# Mutating a nanobody against a cold-shock protein

The target is a cold-shock DNA-binding domain protein from Alicyclobacillus.

Target sequence: MQRGVICFVHPNGRQGVLRVRGGWDLPFDAADCAALGHVRPGDHVAFDVMQTPEGPVAYNLIRRR

Starting nanobody, numbered sequentially along the chain: QVQLQESGGGLVQPGGSLRLSCAASGFTDSDLADSWVRQAPGEGREWVSFIITEDGSTYYADSVKGRFTIARDNVKNTLYLLMDSLKSDDTAVYYCAKLVLSGGGPLRLYWGQGTQVTVSS

The two are predicted to dock like this:
Amino acid sequence: MQRGVICFVHPNGRQGVLRVRGGWDLPFDAADCAALGHVRPGDHVAFDVMQTPEGPVAYNLIRRR
Amino acid sequence: QVQLQESGGGLVQPGGSLRLSCAASGFTDSDLADSWVRQAPGEGREWVSFIITEDGSTYYADSVKGRFTIARDNVKNTLYLLMDSLKSDDTAVYYCAKLVLSGGGPLRLYWGQGTQVTVSS
Repeated sequence: MQRGVICFVHPNGRQGVLRVRGGWDLPFDAADCAALGHVRPGDHVAFDVMQTPEGPVAYNLIRRR
Repeated sequence: QVQLQESGGGLVQPGGSLRLSCAASGFTDSDLADSWVRQAPGEGREWVSFIITEDGSTYYADSVKGRFTIARDNVKNTLYLLMDSLKSDDTAVYYCAKLVLSGGGPLRLYWGQGTQVTVSS
């Protein structure tokens, strides 16, 4: 898993953008992470990356700390 | 096919105002949010503002709150950033970014090419 910090969160609390350690910003989708609950800007997370034709997407988010 | 193009940057004195525009073309999917992100020389990116497409709710970073206003013209498919009371710390390249959900597909984050804003006395 990679690590990052939530940059912003859509009001649905499950989709948004995070910054990967090392400076990249990625869209994330936490919809499949039932135990996660809503994430907030500034939360530290671990995640996997899915490569798509339109670019990488973070998924399988786990809140850290 | 899809493009985001910023415009409206330039050189302005402290206390001045600018309006940035971001014209979107080629998009056929629903977007979730439109945003402005800035990057100063030698700095990381800062997400300064976004607007939720569904209900028009807005967010602003503390660094720009009360000075910047985000707005979207749905007819022209154009995003705006109205910047007032500019300070030297606002000097950066400003990018628009669009968070898009394809029907049944993955989220996608699209970026414009950026427009330079320089605030100097």

Every structure and binding effect described here is predicted by computation rather than measured.

1. The first mutant combines A33->L, F50->A, L99->P and L109->V, and is expected to be a much weaker binder than the starting design, our baseline. Originally, binder A33, F50 and L99 converge on target F8, while L109 covers target V17 and P27. The mutant has no reliable placement, so its contacts are unknown, but it plausibly disrupts the packing around F8.

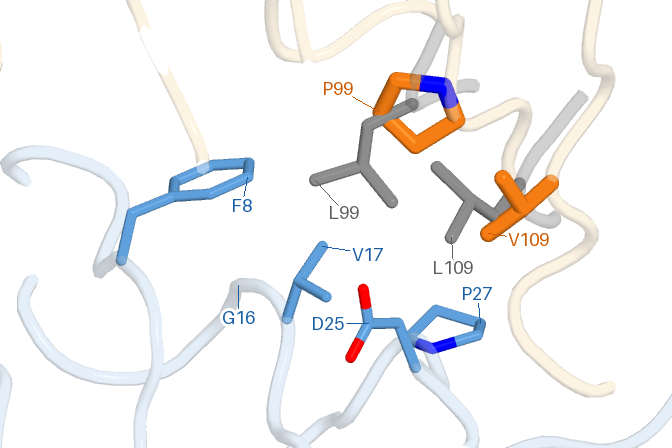
L109->V and L99->P overlaid on the baseline pose, with old side chains gray, new ones orange, and target F8, G16, V17, D25 and P27 blue. The close-ups each come from a single predicted structure, whose polar contacts are dashed; a bond that most other predictions lack is treated as absent in the text.

2. With L109->I alone, in CDR3, we expect a weaker binder. Leucine rests on target V17 and P27, whereas isoleucine cannot be placed with confidence. The two are equally large and both hydrophobic, which suggests that where the side chain branches matters here.

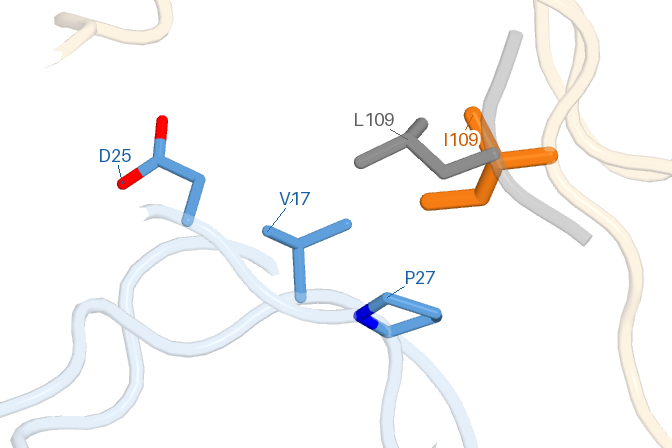
L109->I beside target V17, D25 and P27.

3. L107->W, also in CDR3, is expected to give a weaker binder. The leucine lies against target Q15, P27 and D29. An indole may be too bulky or rigid for that surface, although the mutant's pose is too uncertain to show a clash.

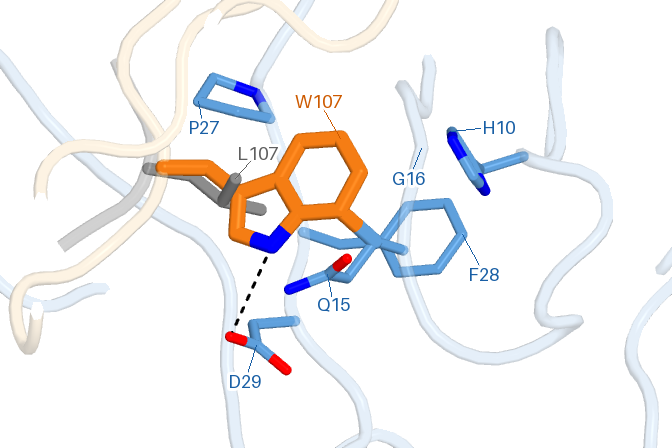
L107->W near target H10, Q15, P27, F28 and D29.

4. L109->N makes for a much weaker predicted binder. Its contacts are unresolved, but the mutation offers a polar amide to target V17 and P27, which leucine had covered. Losing hydrophobic character here appears to cost more than changing the branching.

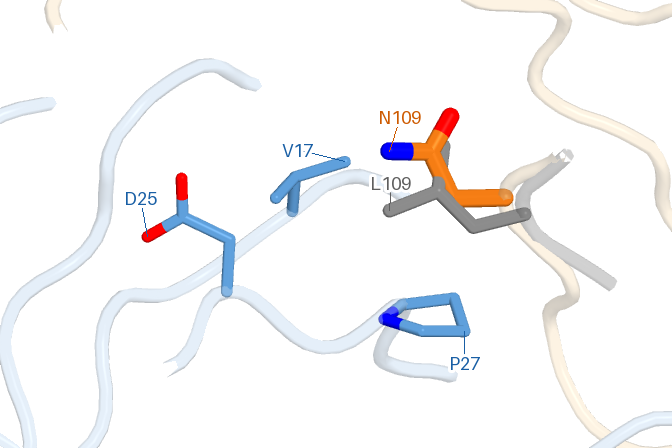
L109->N overlaid on the baseline pose, with target V17, D25 and P27.

5. Together, I52->Q, L99->G and L107->F are expected to make a much weaker binder. In the baseline, I52 in CDR2 meets target H10 and P11, L99 meets target F8 and G16, and L107 sits by target P27. No dependable complex emerges. Glycine removes a packing side chain altogether, though any of the three mutations could contribute.

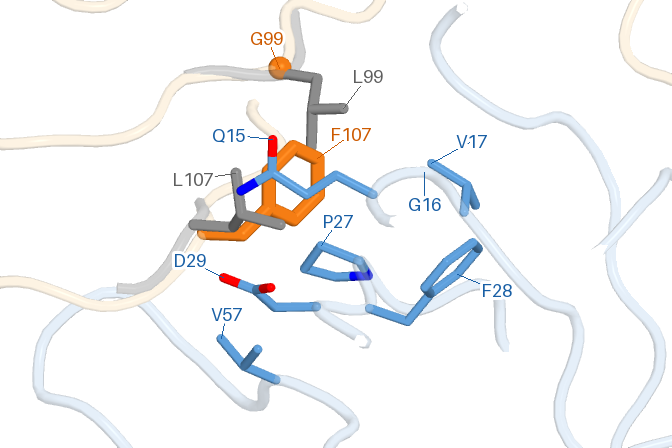
L107->F and L99->G overlaid on the baseline pose, near target Q15, G16, V17, P27 and D29.

6. The mutant carrying I52->L, L99->F and R108->K is expected to be a weaker binder. Each mutation keeps its chemical class, and lysine could in principle preserve the salt bridge from binder R108 to target E54. Altered shape is therefore a reasonable suspect, but there is no trustworthy pose to check.

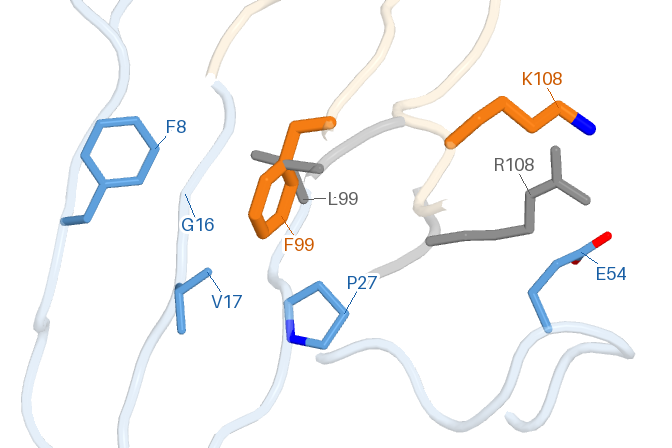
L99->F and R108->K with target F8, G16, V17, P27 and E54.

7. For A33->S, I52->Q and P106->R, the prediction is a much weaker binder. The original residues touch the target at F8, at H10 and P11, and at T52, respectively. The new contacts are uncertain, but all three side chains become more polar and are probably costlier to bury.

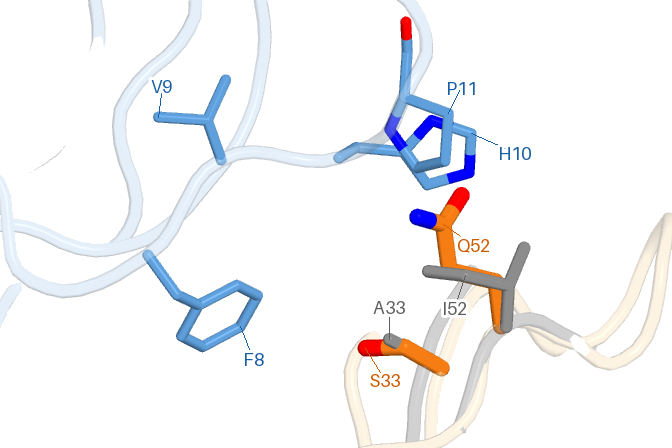
I52->Q and A33->S overlaid on the baseline pose, beside target F8, V9, H10 and P11.

8. Combining L32->V, L107->V, R108->W and Y110->N is expected to yield a much weaker binder. Two leucines that touch target Q15 are shortened, and tryptophan cannot form the salt bridge to target E54, a residue that binder Y110 only grazes. Without a settled pose or separate mutants, these effects cannot be disentangled.

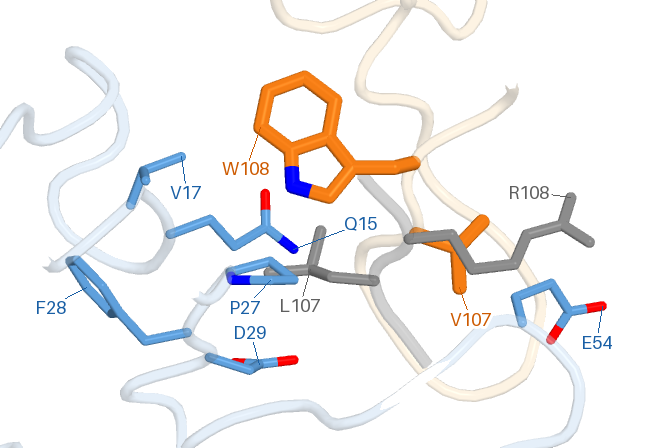
L107->V and R108->W near target Q15, P27, D29 and E54.

9. S102->T, in CDR3, is expected to give a stronger binder. Serine has no persistent contact, whereas threonine packs against target E54, and binder L109 now also reaches target D25. The added methyl group may supply packing surface or steady the loop while keeping the hydroxyl. T102 joins the baseline.

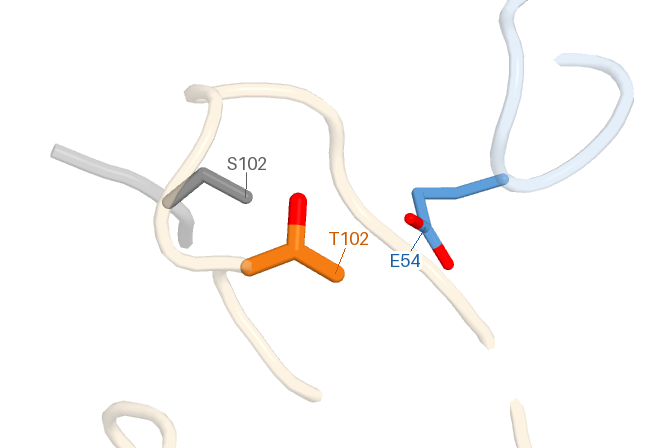
S102->T beside target E54.

10. With I52->V, E54->A and L101->F, the nanobody is expected to be a weaker binder than the new baseline. Its own E54 only brushes target H10, and L101 scarcely reaches target Q15. Trimming I52, which sits on target H10 and P11, is a possible cause, but the mutant's placement is unresolved.

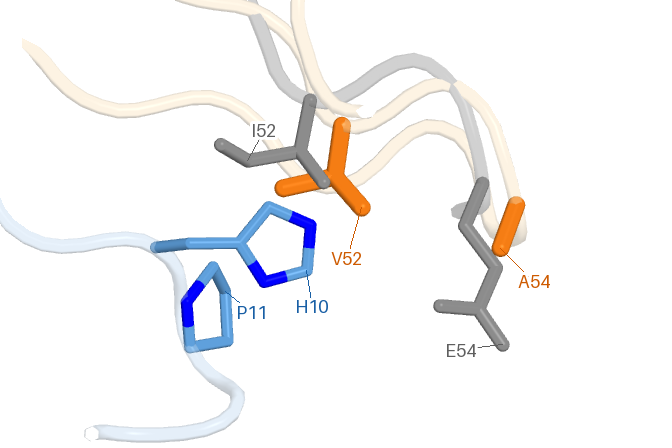
Binder I52->V and E54->A near target H10 and P11.

11. F50->Y, P106->W and R108->K together produce a stronger predicted binder. Y50 keeps the contact with target F8, and K108 keeps the salt bridge to target E54. Where proline touched target T52 and E54, tryptophan also covers M50 and P53. That broader packing is an appealing explanation, though it is not tested alone. All three mutations are carried forward.

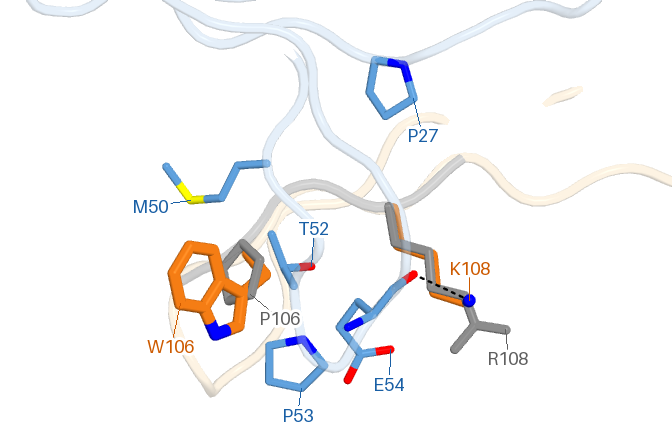
P106->W and R108->K with target M50, T52, P53 and E54.

12. After I52->F, the binder is expected to be about as strong as before. The ring adds target F8 and V9 to the existing H10 and P11 contacts, and binder L32 and E54 settle against target H10. However, K108 loses its salt bridge to target E54, perhaps cancelling the gain. The baseline keeps I52.

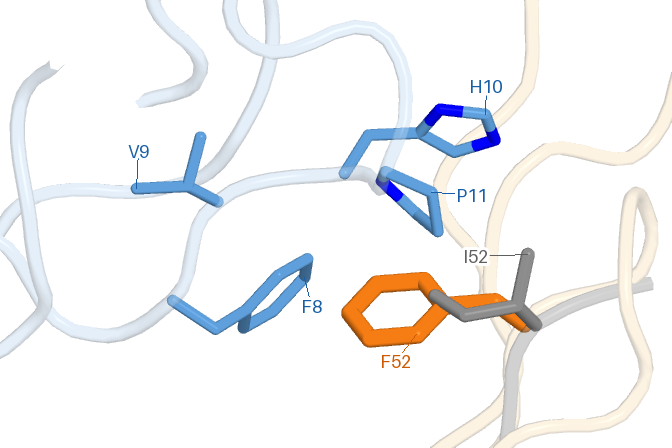
I52->F beside target F8, V9, H10 and P11.

13. From Y50->F, L99->V and L109->R we expect a much weaker binder. Baseline L99 contacts target F8, G16 and V17, and L109 contacts target V17, D25 and P27. Arginine might seem a partner for D25, but no convincing pose supports that pairing. A charge on this largely nonpolar patch, with a shorter side chain at 99, probably fits poorly.

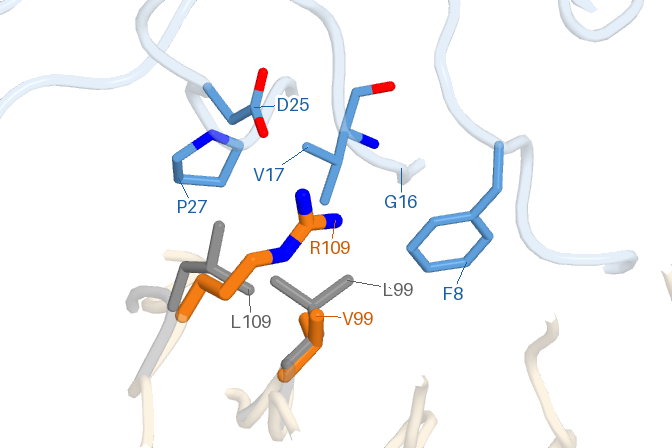
L109->R and L99->V overlaid on the baseline pose, with target F8, G16, V17, D25 and P27.

14. The mutant with L99->F, L101->F and L107->V is expected to be a much weaker binder. Binder L101 is peripheral, but L99 sits against target F8 and V17, and L107 spans target Q15, P27, D29 and V57. Crowding at 99 and lost reach at 107 are both plausible, although the new contacts cannot be assigned.

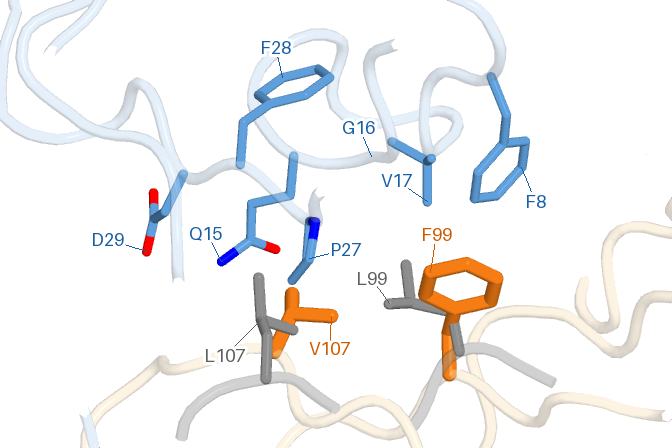
L107->V and L99->F near target F8, Q15, V17, P27 and D29.

15. L99->D by itself is expected to make a much weaker binder. Leucine covers target F8, G16 and V17, none of which can compensate for a buried carboxylate. The aspartate cannot be located reliably, but this single mutation argues that the site needs nonpolar packing.

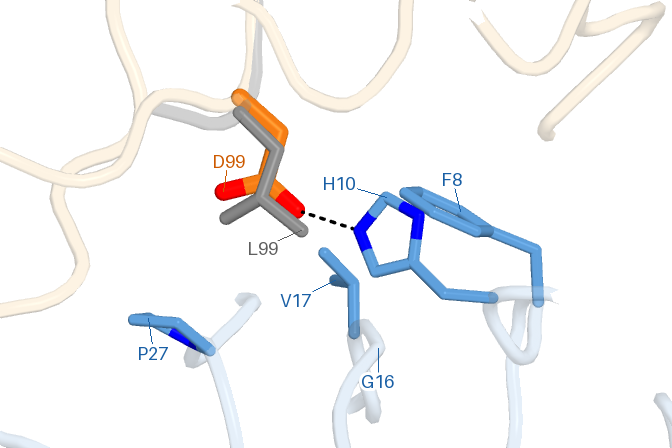
L99->D among target F8, H10, G16, V17 and P27.

16. Introducing L32->N, L101->H and L107->Y gives a much weaker predicted binder. Binder L32 and L101 make only glancing contacts in this baseline, whereas L107 is well packed around target P27. Trouble with an aromatic ring at 107 would agree with mutant 3, though the geometry here remains uncertain.

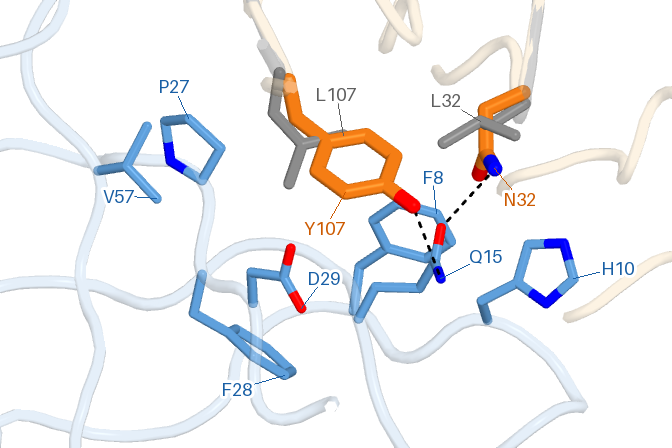
L107->Y and L32->N near target H10, Q15, P27, D29 and V57.

17. S35->F, Y50->S, Y59->S and L107->Y are expected to add up to a much weaker binder. Binder S35 barely reaches target F8, Y50 leans on it, and Y59 has no lasting contact. Removing the ring at 50 or adding one at 35 or 107 could each hurt, and no credible pose distinguishes them.

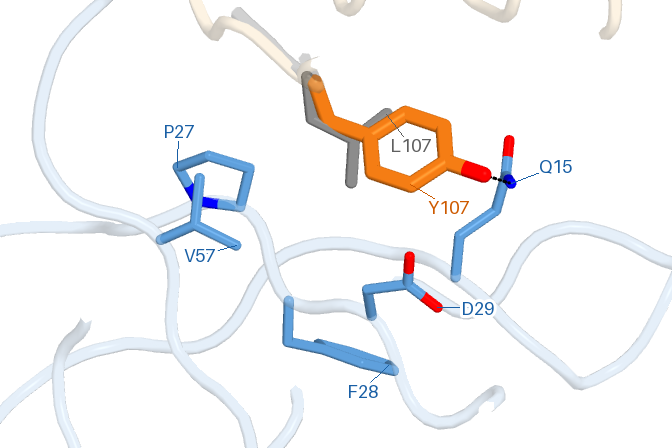
L107->Y with target Q15, P27, F28, D29 and V57.

18. With Y50->F, W106->R and L109->I, the expectation is a weaker binder. F50 still contacts target F8. R106 keeps target T52 and E54 but gives up M50 and P53, while I109 trades target D25 for L26. The smaller footprint at 106 may matter, and L109->I was already unfavorable alone.

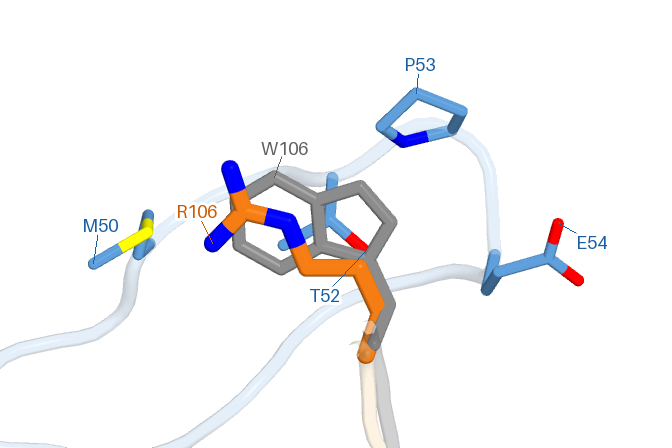
W106->R beside target M50, T52, P53 and E54.

19. The combination of Y50->I, I52->F, Y59->M and L107->M is expected to be a stronger binder. I50 retains target F8, F52 adds target F8 and V9, and M59 reaches target F8 and P41 where tyrosine had no stable contact. M107 exchanges target V57 for F28, perhaps helped by its flexibility. Binder L32 and E54 also gain target H10, and binder D55 gains target P11. Unlike in mutant 12, the K108 salt bridge survives. No single mutation can take the credit, and all four enter the baseline.

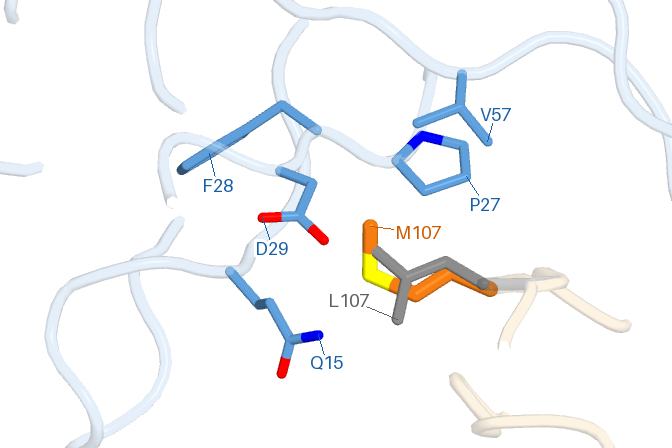
L107->M near target Q15, P27, F28, D29 and V57.

Mutant 19 is the best design overall, differing from the start by F50->I, I52->F, Y59->M, S102->T, P106->W, L107->M and R108->K. It is expected to be a much stronger binder than the starting nanobody, with moderate confidence in its modelled interface.

Final sequence: QVQLQESGGGLVQPGGSLRLSCAASGFTDSDLADSWVRQAPGEGREWVSIIFTEDGSTMYADSVKGRFTIARDNVKNTLYLLMDSLKSDDTAVYYCAKLVLTGGGWMKLYWGQGTQVTVSS

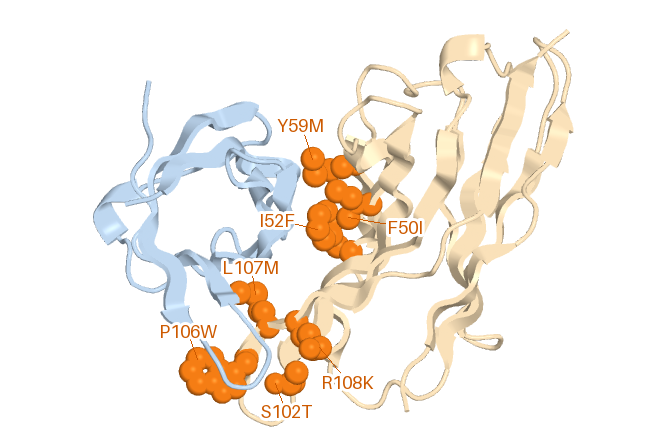
The whole final complex, with the target pale blue, the binder pale orange and side chains that differ from the start as orange spheres.

The predictions favor a binder that covers the target's strand residues F8, V17 and P27 with well-fitted hydrophobic side chains. Binder A33, W47, I50, F52, M59 and L99 surround target F8, with F52 extending to the loop at H10 and P11. Leucine remains the preferred residue at binder 99 and 109, while 107 accommodates leucine or methionine. Position 50 need not be aromatic, at least alongside F52 and M59.

Around that core, the favored designs engage the target loop from T52 to E54 with threonine at 102, a broad tryptophan at 106 and a positive charge at 108. Only the threonine's benefit is seen in isolation. Framework R45 and W47 supply polar contacts to target D25, although neither is tested by mutation.

The predictions argue most directly against aspartate at binder 99, asparagine or isoleucine at 109, and tryptophan at 107. Other replacements at 99 and 109, and valine or other aromatics at 107, also appear only in weaker predicted binders, but always in combinations, so the case against them is less certain.